Researcher: The target is a DUF192 domain-containing protein from Chitinasiproducens palmae, with this sequence: MPYRIICGNRDPSEPDVPSTLFRRAALALSGAAVLATAAVGDAQTIKQPGDFPVVQLTAGMNLIRAEVAATEADREQGLMYRKHLAPNGGMLFVFDDVAGHCFWMKNTEIPLSIAFIRDDGTVTDVDEMQAQTENNHCPTRAIRYALEMNRGWFSQHGIGPGTRIGGLPAPR

The starting binder is this antibody Fv: VH: QVQLTESGPGLVAPSQSLSITCTVSGFSLTEYSVHWVRQPPGKGLEWLVVIWFDGNINYNSALKSRLSISKDNSKSQVFLKMNSLQTDDTAMYYCARLDDDDYWGQGTTLTVSS VL: DIELTQSPATLSVTPGDSVSLSCRASQSIKNYLHWYQQKSHESPRLLIKYATTLESGIPSRFSGSGSGTDFTLSINSVETEDFGMYFCQQNDKRKYTFGGGTKLEIK

This is the structural model for those sequences.
Amino acid sequence: MPYRIICGNRDPSEPDVPSTLFRRAALALSGAAVLATAAVGDAQTIKQPGDFPVVQLTAGMNLIRAEVAATEADREQGLMYRKHLAPNGGMLFVFDDVAGHCFWMKNTEIPLSIAFIRDDGTVTDVDEMQAQTENNHCPTRAIRYALEMNRGWFSQHGIGPGTRIGGLPAPR
Amino acid sequence: QVQLTESGPGLVAPSQSLSITCTVSGFSLTEYSVHWVRQPPGKGLEWLVVIWFDGNINYNSALKSRLSISKDNSKSQVFLKMNSLQTDDTAMYYCARLDDDDYWGQGTTLTVSS
Amino acid sequence: DIELTQSPATLSVTPGDSVSLSCRASQSIKNYLHWYQQKSHESPRLLIKYATTLESGIPSRFSGSGSGTDFTLSINSVETEDFGMYFCQQNDKRKYTFGGGTKLEIK
């Protein structure tokens, strides 16, 4: 099972690239969800569309139907292996702690945009992510949520830093 | 009340090292990132480095070989070091929190002179 | 690193004039461009964030426009308190850059 790393900062000009262990230990400490170390090495069956809980979100005047990844296993899978995402469909990542949760596009076959969202529901950053890449995409502030949409969705809808996202579920 | 205060040596000889401290209050270094910016007399602003809330670091590429930054989250302090100082490193040095809201320190002057 | 080029270097005007200051990025920075004012012996003051959003407490005679690589700060009817330095700054990607500045001075 591919392991999705959601920690660490990757600037192409930086010499220090977060290791797999660093992402598990340092950023997983911020993510606490990696405390499932007793399950390290266990593979999760790949969830299909419809296997995730769904929430309706608002961003400006837009309605979003987001699948929810709130467990460590679900966040690690994310949108890997998806061939298609509905025009206003996405995935909301919900973290147990407020921290610098990073993302990559390993085994993610469609290009995505990500909005990093603070605990109060305010977008802090938006980033564009190339399919099938392993460089890290990290927030500039500690976040509770991240929302992945089709590439370009946020810019096309005028959504950026300072936008309040409505309908966010409470963390578990 | 958010505050940042720089503390440094004032005067340093060429070829020596700069060490300056930014002491912050009103926010946590585990939630917010701190930047260093300098301004030579009569000249523009030059961004030097950021230490992100999670401890990651990005440097100005032109200065990376001479800069290092660290922090102590429990003491609310950020430490900047610059090696191999030359007279053109003479500047006002600011620490700042540059996010949704801007907060700047008053700056500390560094003069590099024999 | 992304470079920001400001023009003109100096702009001499009479109070009441309307002016535009230019900032050009070496590559697209989307709308991640911010404008600062700096008066003598003061720390920089944020005026405009994300190309167009006026910072709280900044007079409405200031406005920003542009996206991608070309950005403009406009001051409608310059007042005597507006003279000083103006810098653009970008934060697209995790490295920040300032422009070289435009000096706004009394004619």
């Amino acid at each position: 099972m591919p392991y999705r790393i959601i920690c660490g900062n990757r600037d192409p000009s930086e010499p220090d690239v977060p290791s797999t262990l660093f992402r598990r230990a340092a950023l997983a400490l911020s993510g606490a969800a990696v405390l499932a170390t007793a399950a390290v090495g266990d593979a999760q069956t790949i969830k299909q569309p419809g296997d995730f809980p769904v929430v309706q979100l608002t961003a400006g005047m837009n309605l979003i139907r987001a699948e929810v990844a709130a467990t460590e296993a679900d966040r690690e899978q994310g949108l890997m292996y998806r061939k298609h995402l509905a025009p206003n469909g996405g995935m909301l990542f919900v973290f147990d702690d407020v921290a610098g949760h990073c993302f990559w596009m390993k085994n993610t076959e469609i290009p995505l945009s990500i909005a990093f969202i603070r605990d109060d529901g305010t977008v802090t950053d938006v980033d564009e992510m190339q399919a099938q890449t392993e460089n890290n995409h990290c927030p500039t502030r500690a976040i509770r949520y991240a929302l992945e949409m089709n590439r370009g969705w946020f810019s096309q809808h005028g959504i950026g830093p300072g936008t309040r996202i409505g309908g966010l579920p409470a963390p578990r | 009340q958010v505050q940042l205060t720089e503390s440094g040596p004032g005067l340093v000889a060429p070829s020596q090292s700069l060490s300056i401290t930014c002491t912050v209050s009103g926010f946590s270094l585990t939630e917010y990132s701190v930047h260093w910016v300098r301004q030579p007399p009569g000249k523009g602003l030059e961004w030097l480095v950021v230490i992100w809330f999670d401890g990651n670091i990005n440097y100005n590429s032109a200065l990376k070989s001479r800069l290092s930054i660290s922090k102590d989250n429990s003491k609310s302090q950020v430490f900047l070091k610059m090696n191999s100082l030359q007279t053109d490193d003479t500047a006002m040095y600011y620490c700042a929190r540059l996010d949704d809201d801007d907060y700047w320190g008053q700056g500390t002057t560094l003069t590099v002179s024999s | 690193d992304i470079e920001l080029t400001q023009s003109p270097a100096t702009l001499s005007v009479t109070p009441g004039d309307s002016v535009s200051l230019s900032c050009r990025a070496s590559q697209s920075i989307k709308n991640y461009l911010h404008w600062y004012q700096q008066k003598s012996h003061e720390s920089p003051r944020l005026l405009i964030k994300y190309a167009t959003t006026l910072e709280s407490g900044i007079p409405s005679r200031f406005s920003g426009s542009g996206s991608g690589t070309d950005f403009t700060l406009s001051i409608n009817s310059v007042e005597t308190e507006d003279f000083g330095m103006y810098f653009c700054q970008q934060n697209d990607k995790r490295k920040y850059t300032f422009g070289g500045g435009t000096k706004l001075e009394i004619k």

Where does it sit?

Modeller: Mainly on the target loop from Cys138 to Ala142, and near Arg118, Val126 and Pro161. All structures and binding effects here are computed from a model's assessment of the interface, not measured. H: and L: mark the heavy and light chains, each numbered sequentially, and residues without a prefix are the target's.

Researcher: What happens with H:W52L and L:K95R?

Modeller: The variant is less likely to bind, by the model, so the parent sequence, our best so far, stays. H:Trp52 in CDR-H2 rests against Thr140, while L:Lys95 in CDR-L3 has no stable partner. The variant cannot be placed reliably. Losing the broad ring may be the cause, but neither mutation is tested alone.

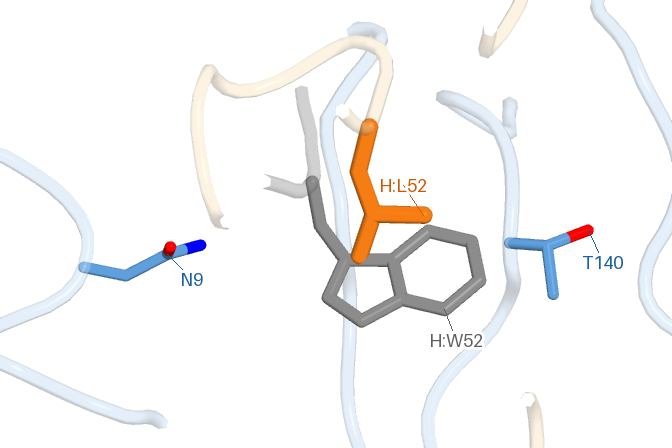
H:W52L near target Asn9 and Thr140, with the old side chain gray, the new one orange and target residues blue. Each close-up shows one of several predicted models, with close polar atoms joined by dashes; the text goes by what most predictions agree on, which may be fewer bonds.

Researcher: And L:R94K?

Modeller: The model finds it more likely to bind, and it becomes the parent sequence. In CDR-L3, L:Arg94 hydrogen-bonds to the backbone of Cys138 and Pro139. In a shifted pose, lysine keeps the Cys138 bond and lies against Thr140. Its slimmer tip may suit this loop while keeping the positive charge.

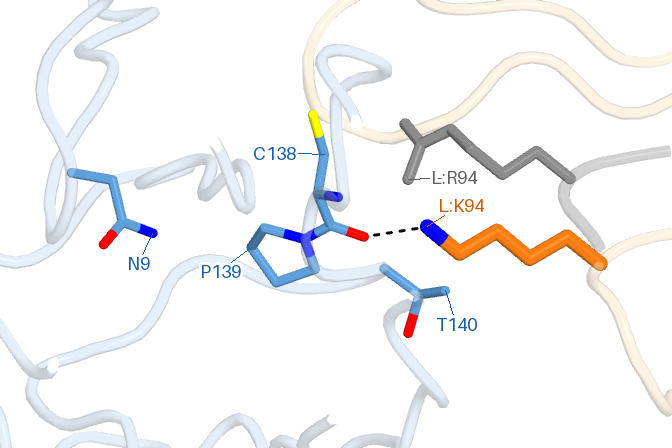
L:R94K with target Cys138, Pro139 and Thr140.

Researcher: What about H:E31L with H:D54N?

Modeller: Predicted binding becomes far less likely, and both are dropped. H:Glu31 in CDR-H1 makes a backbone hydrogen bond with Arg141, and H:Asp54 in CDR-H2 has no lasting contact. Each mutation removes a negative charge, but with no dependable pose the cause is unclear.

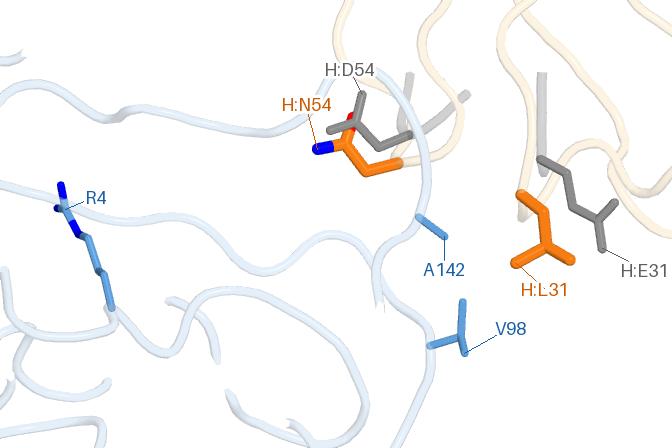
H:E31L and H:D54N with target Arg4, Val98 and Ala142.

Researcher: How do H:F53V, H:D54N and H:D100L fare together?

Modeller: This variant is much less likely to bind, by the model, and the parent sequence stands. H:Phe53 in CDR-H2 covers Gly100 and Pro139 through Ala142, whereas H:Asp54 and CDR-H3's H:Asp100 have no consistent partners in this parent. No convincing complex emerges, so I cannot assign blame.

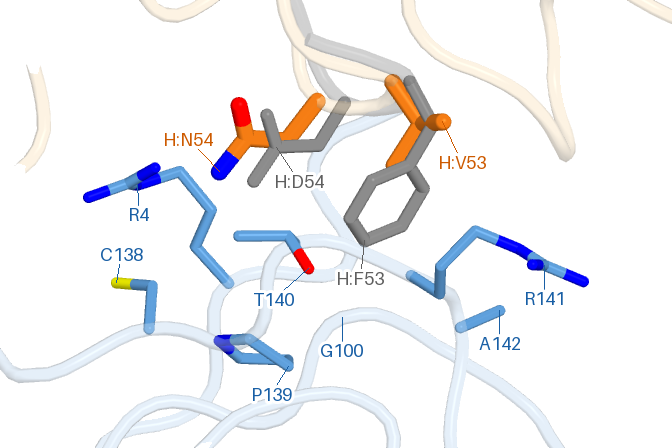
H:F53V and H:D54N laid onto the earlier pose, near target Gly100 and Cys138 through Ala142.

Researcher: And the combination of H:E31L, H:F53V and H:D54N?

Modeller: It is far more likely to bind, by the model, and all three carry forward. The pose shifts. H:Leu31 trades the Arg141 bond for packing and a backbone-to-backbone hydrogen bond with Ala142. H:Val53 touches only Arg141, and H:Asn54 now meets Gly100 and Cys138. H:Ser33 gains a hydrogen bond to the Thr140 backbone, and H:Asp99 a salt bridge with Arg141.

Only H:F53V separates this from the H:E31L and H:D54N pair, so valine matters in this setting, perhaps by letting its neighbours settle closer. It is not enough in the combination with H:D100L.

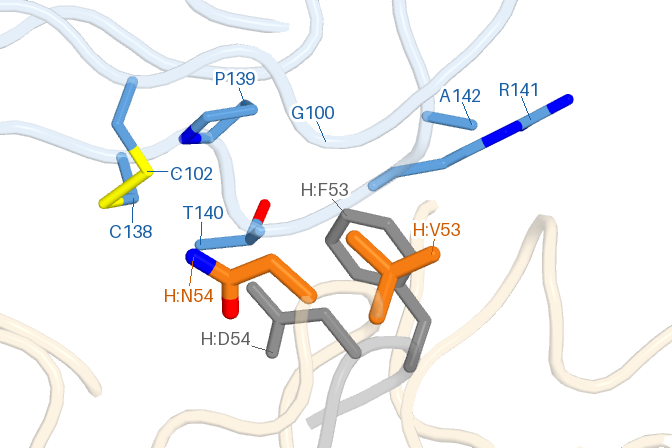
H:F53V and H:D54N with target Gly100, Cys102 and Cys138 through Ala142.

Researcher: What do H:V53L, H:N54R and L:Y32F do?

Modeller: They make binding less likely in the model, and none is kept. H:Leu53 spreads over Gly100 and Thr140 through Ala142. H:Arg54 adds Cys102 and a hydrogen bond to the Gly100 backbone. In CDR-L1, L:Phe32 sits against Pro161, which tyrosine only grazes. But H:Leu31 loses Ala142, and H:Tyr32 its hydrogen bond to Arg141. The gains may come at the expense of CDR-H1's grip.

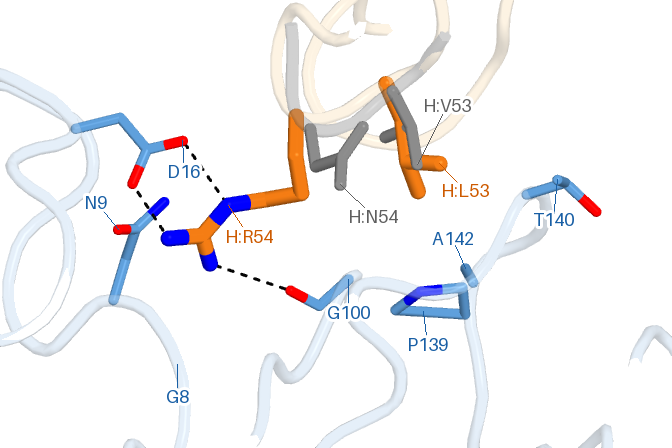
H:N54R and H:V53L, with the old binder laid onto the new pose, near target Gly100, Pro139, Thr140 and Ala142.

Researcher: How about H:T30I, H:Y32M and H:N54V?

Modeller: The variant is about as likely to bind, by the model, so the parent sequence remains. In CDR-H1, H:Ile30 only brushes Ala142, as threonine does, and H:Met32 lies against Arg141 without tyrosine's hydrogen bond. H:Val54 adds Cys102. As the pose shifts, the Arg141 salt bridge passes from H:Asp99 to H:Asp101, H:Asp99 gains a backbone hydrogen bond there, and L:Lys94 reaches Asp125. Gains and losses seem to cancel.

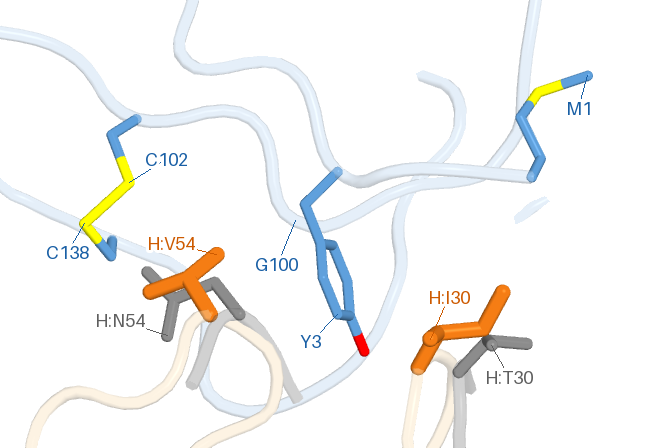
H:N54V and H:T30I with target Gly100, Cys102 and Cys138.

Researcher: What comes of H:S33R with L:Y32W?

Modeller: The model rates it far less likely to bind, and it is set aside. H:Ser33 in CDR-H1 bonds to the Thr140 backbone, while L:Tyr32 skims Val126 and Pro161. No reliable pose results. Both replacements are bulkier, so either could crowd the interface.

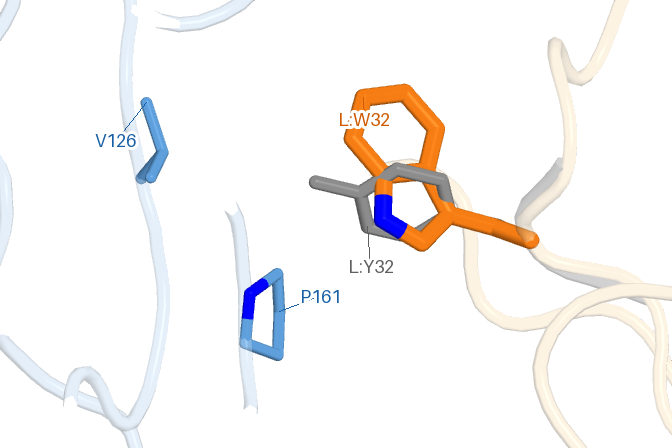
L:Y32W laid onto the earlier pose, beside target Val126 and Pro161.

Researcher: And H:V53A alone?

Modeller: Binding is far less likely, by the model, so valine stays. It rests on Arg141, and with alanine the complex becomes uncertain. Given the phenylalanine and leucine variants, I infer that this spot suits a compact branched side chain, with a lone methyl too small.

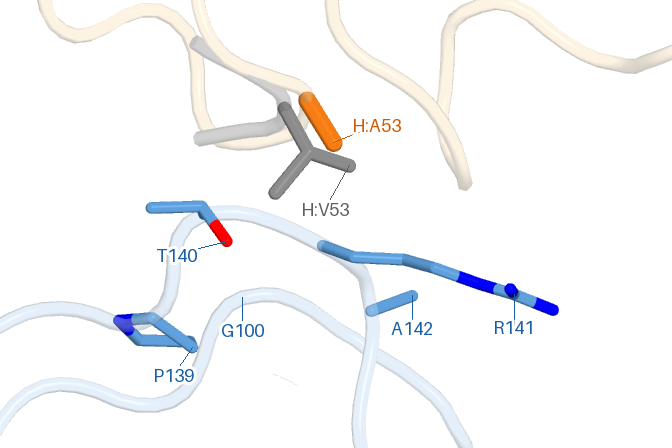
H:V53A laid onto the earlier pose, near target Gly100 and Pro139 through Ala142.

Researcher: What about H:D100L with L:D92Y?

Modeller: This pair is more likely to bind, by the model, and joins the parent sequence. H:Asp100, by now salt-bridged to Arg118, gives way to a leucine against Pro161 and Gly162, a plausible home for a nonpolar group. H:Asp99 gains packing on Arg141. L:92 in CDR-L3 has no stable contact before or after, yet credit cannot be divided. H:D100L also appears in an earlier unfavorable combination, so context seems to matter.

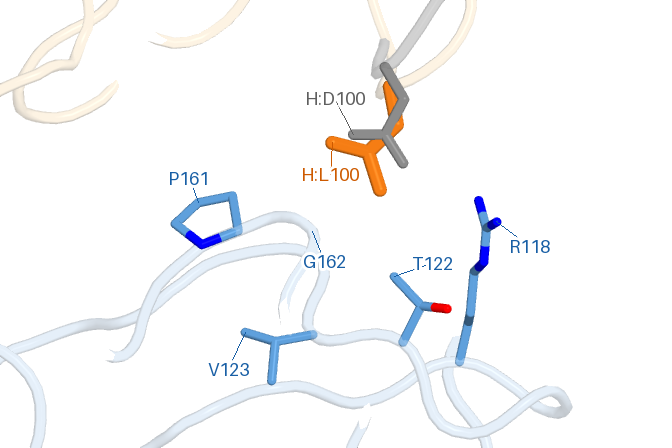
H:D100L with target Arg118, Thr122, Val123, Pro161 and Gly162.

Researcher: What does H:L31I do?

Modeller: The predictions make it more likely to bind, and it is the new parent sequence. Isoleucine keeps leucine's packing and backbone hydrogen bond with Ala142, while H:Asp99 loses its Arg141 salt bridge. These contacts do not explain the gain.

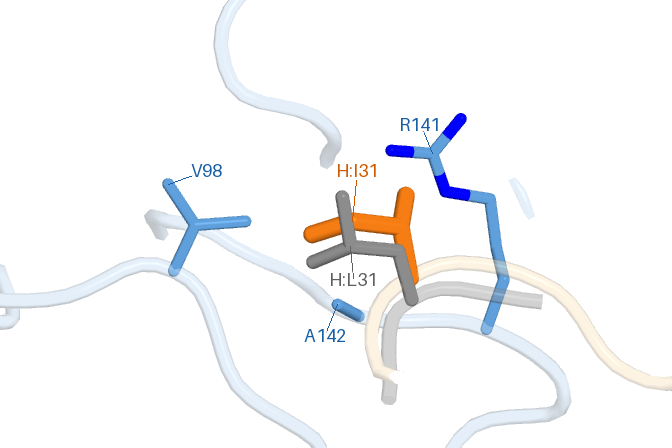
H:L31I with target Val98, Arg141 and Ala142.

Researcher: And H:D99N?

Modeller: That leaves it less likely to bind, by the model, and aspartate stays. H:Asp99 in CDR-H3 now pairs with Arg118, whereas neutral asparagine finds no steady partner. H:Asp101 picks up salt bridges with Arg118 and Arg141, and H:Leu100 reaches Thr124, but H:Tyr32 loses its Arg141 hydrogen bond. The rearrangement apparently falls short of replacing the charge.

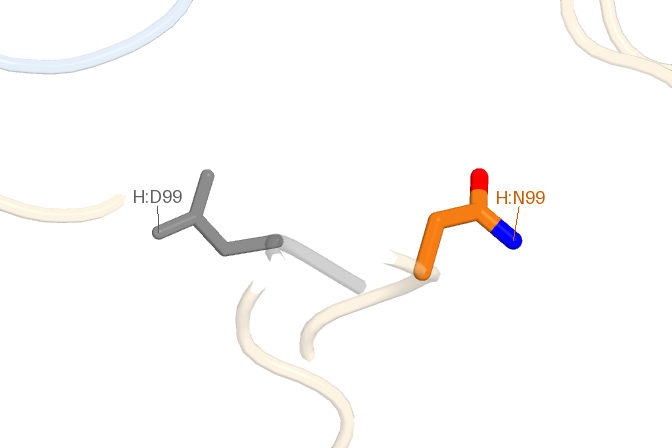
H:D99N, with the old binder laid onto the new pose and no target residue close enough to draw.

Researcher: What about L:Y32F by itself?

Modeller: The model judges binding far less likely, so it is not adopted. L:Tyr32 only grazes Val126 and Pro161, yet removing its hydroxyl leaves no trustworthy pose. Such light contact does not explain the drop, and the earlier combination containing L:Phe32 does retain a pose.

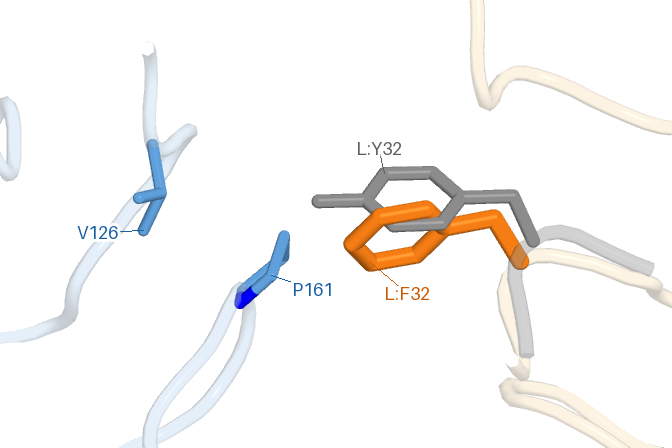
L:Y32F laid onto the earlier pose, beside target Val126 and Pro161.

Researcher: And H:D99Q?

Modeller: It is much less likely to bind, by the model, and the parent sequence holds. The Arg118 salt bridge goes, and glutamine lies against Ser155 in a different pose. Both neutral amides fare worse than aspartate, suggesting that the negative charge helps position the antibody.

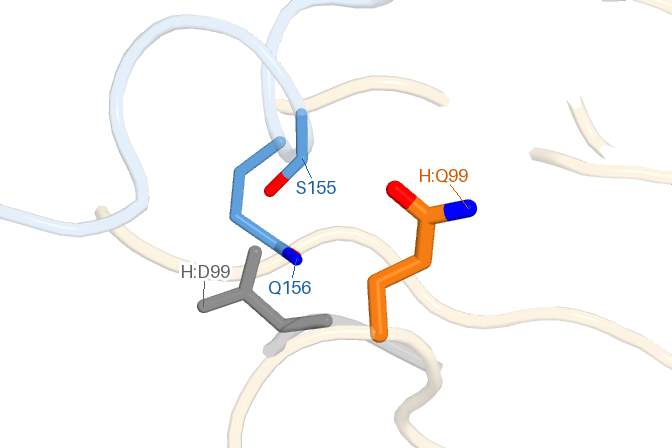
H:D99Q, with the old binder laid onto the new pose, near target Ser155 and Gln156.

Researcher: Which design is best overall?

Modeller: The one carrying H:E31I, H:F53V, H:D54N, H:D100L, L:D92Y and L:R94K. By the model it is far more likely to bind than the start, and its interface is confidently predicted. Its sequence is: VH: QVQLTESGPGLVAPSQSLSITCTVSGFSLTIYSVHWVRQPPGKGLEWLVVIWVNGNINYNSALKSRLSISKDNSKSQVFLKMNSLQTDDTAMYYCARLDLDDYWGQGTTLTVSS VL: DIELTQSPATLSVTPGDSVSLSCRASQSIKNYLHWYQQKSHESPRLLIKYATTLESGIPSRFSGSGSGTDFTLSINSVETEDFGMYFCQQNYKKKYTFGGGTKLEIK

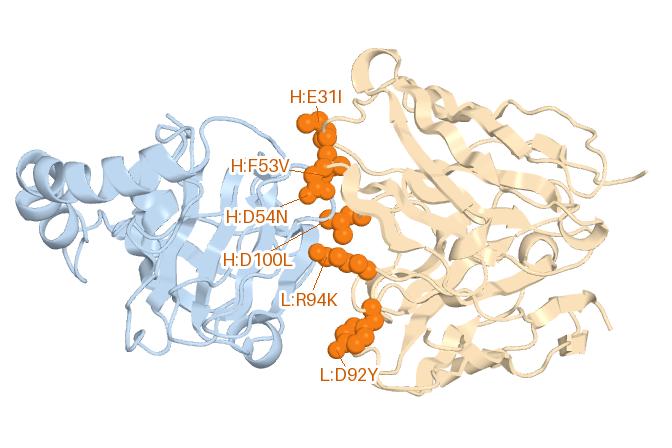
The whole final complex, with the target pale blue, the binder pale orange and side chains differing from the start as orange spheres.

Researcher: So what does this target want from a binder?

Modeller: The predictions favor a close fit along Cys138 to Ala142, with hydrogen bonds to its backbone from H:Ile31, small polar H:Ser33 and positively charged L:Lys94. Aromatic H:Trp52 lies against Thr140, while H:Tyr32 and compact H:Val53 meet Arg141. Beyond that loop, they favor an acidic H:Asp99 facing Arg118, with nonpolar H:Leu100 and aromatic L:Tyr50 on Pro161.

They disfavor neutral amides at H:99, alanine at H:53 and phenylalanine at L:32. More tentatively, since those mutations come in combinations, they discourage shrinking H:52 or enlarging H:33, H:53 and L:32.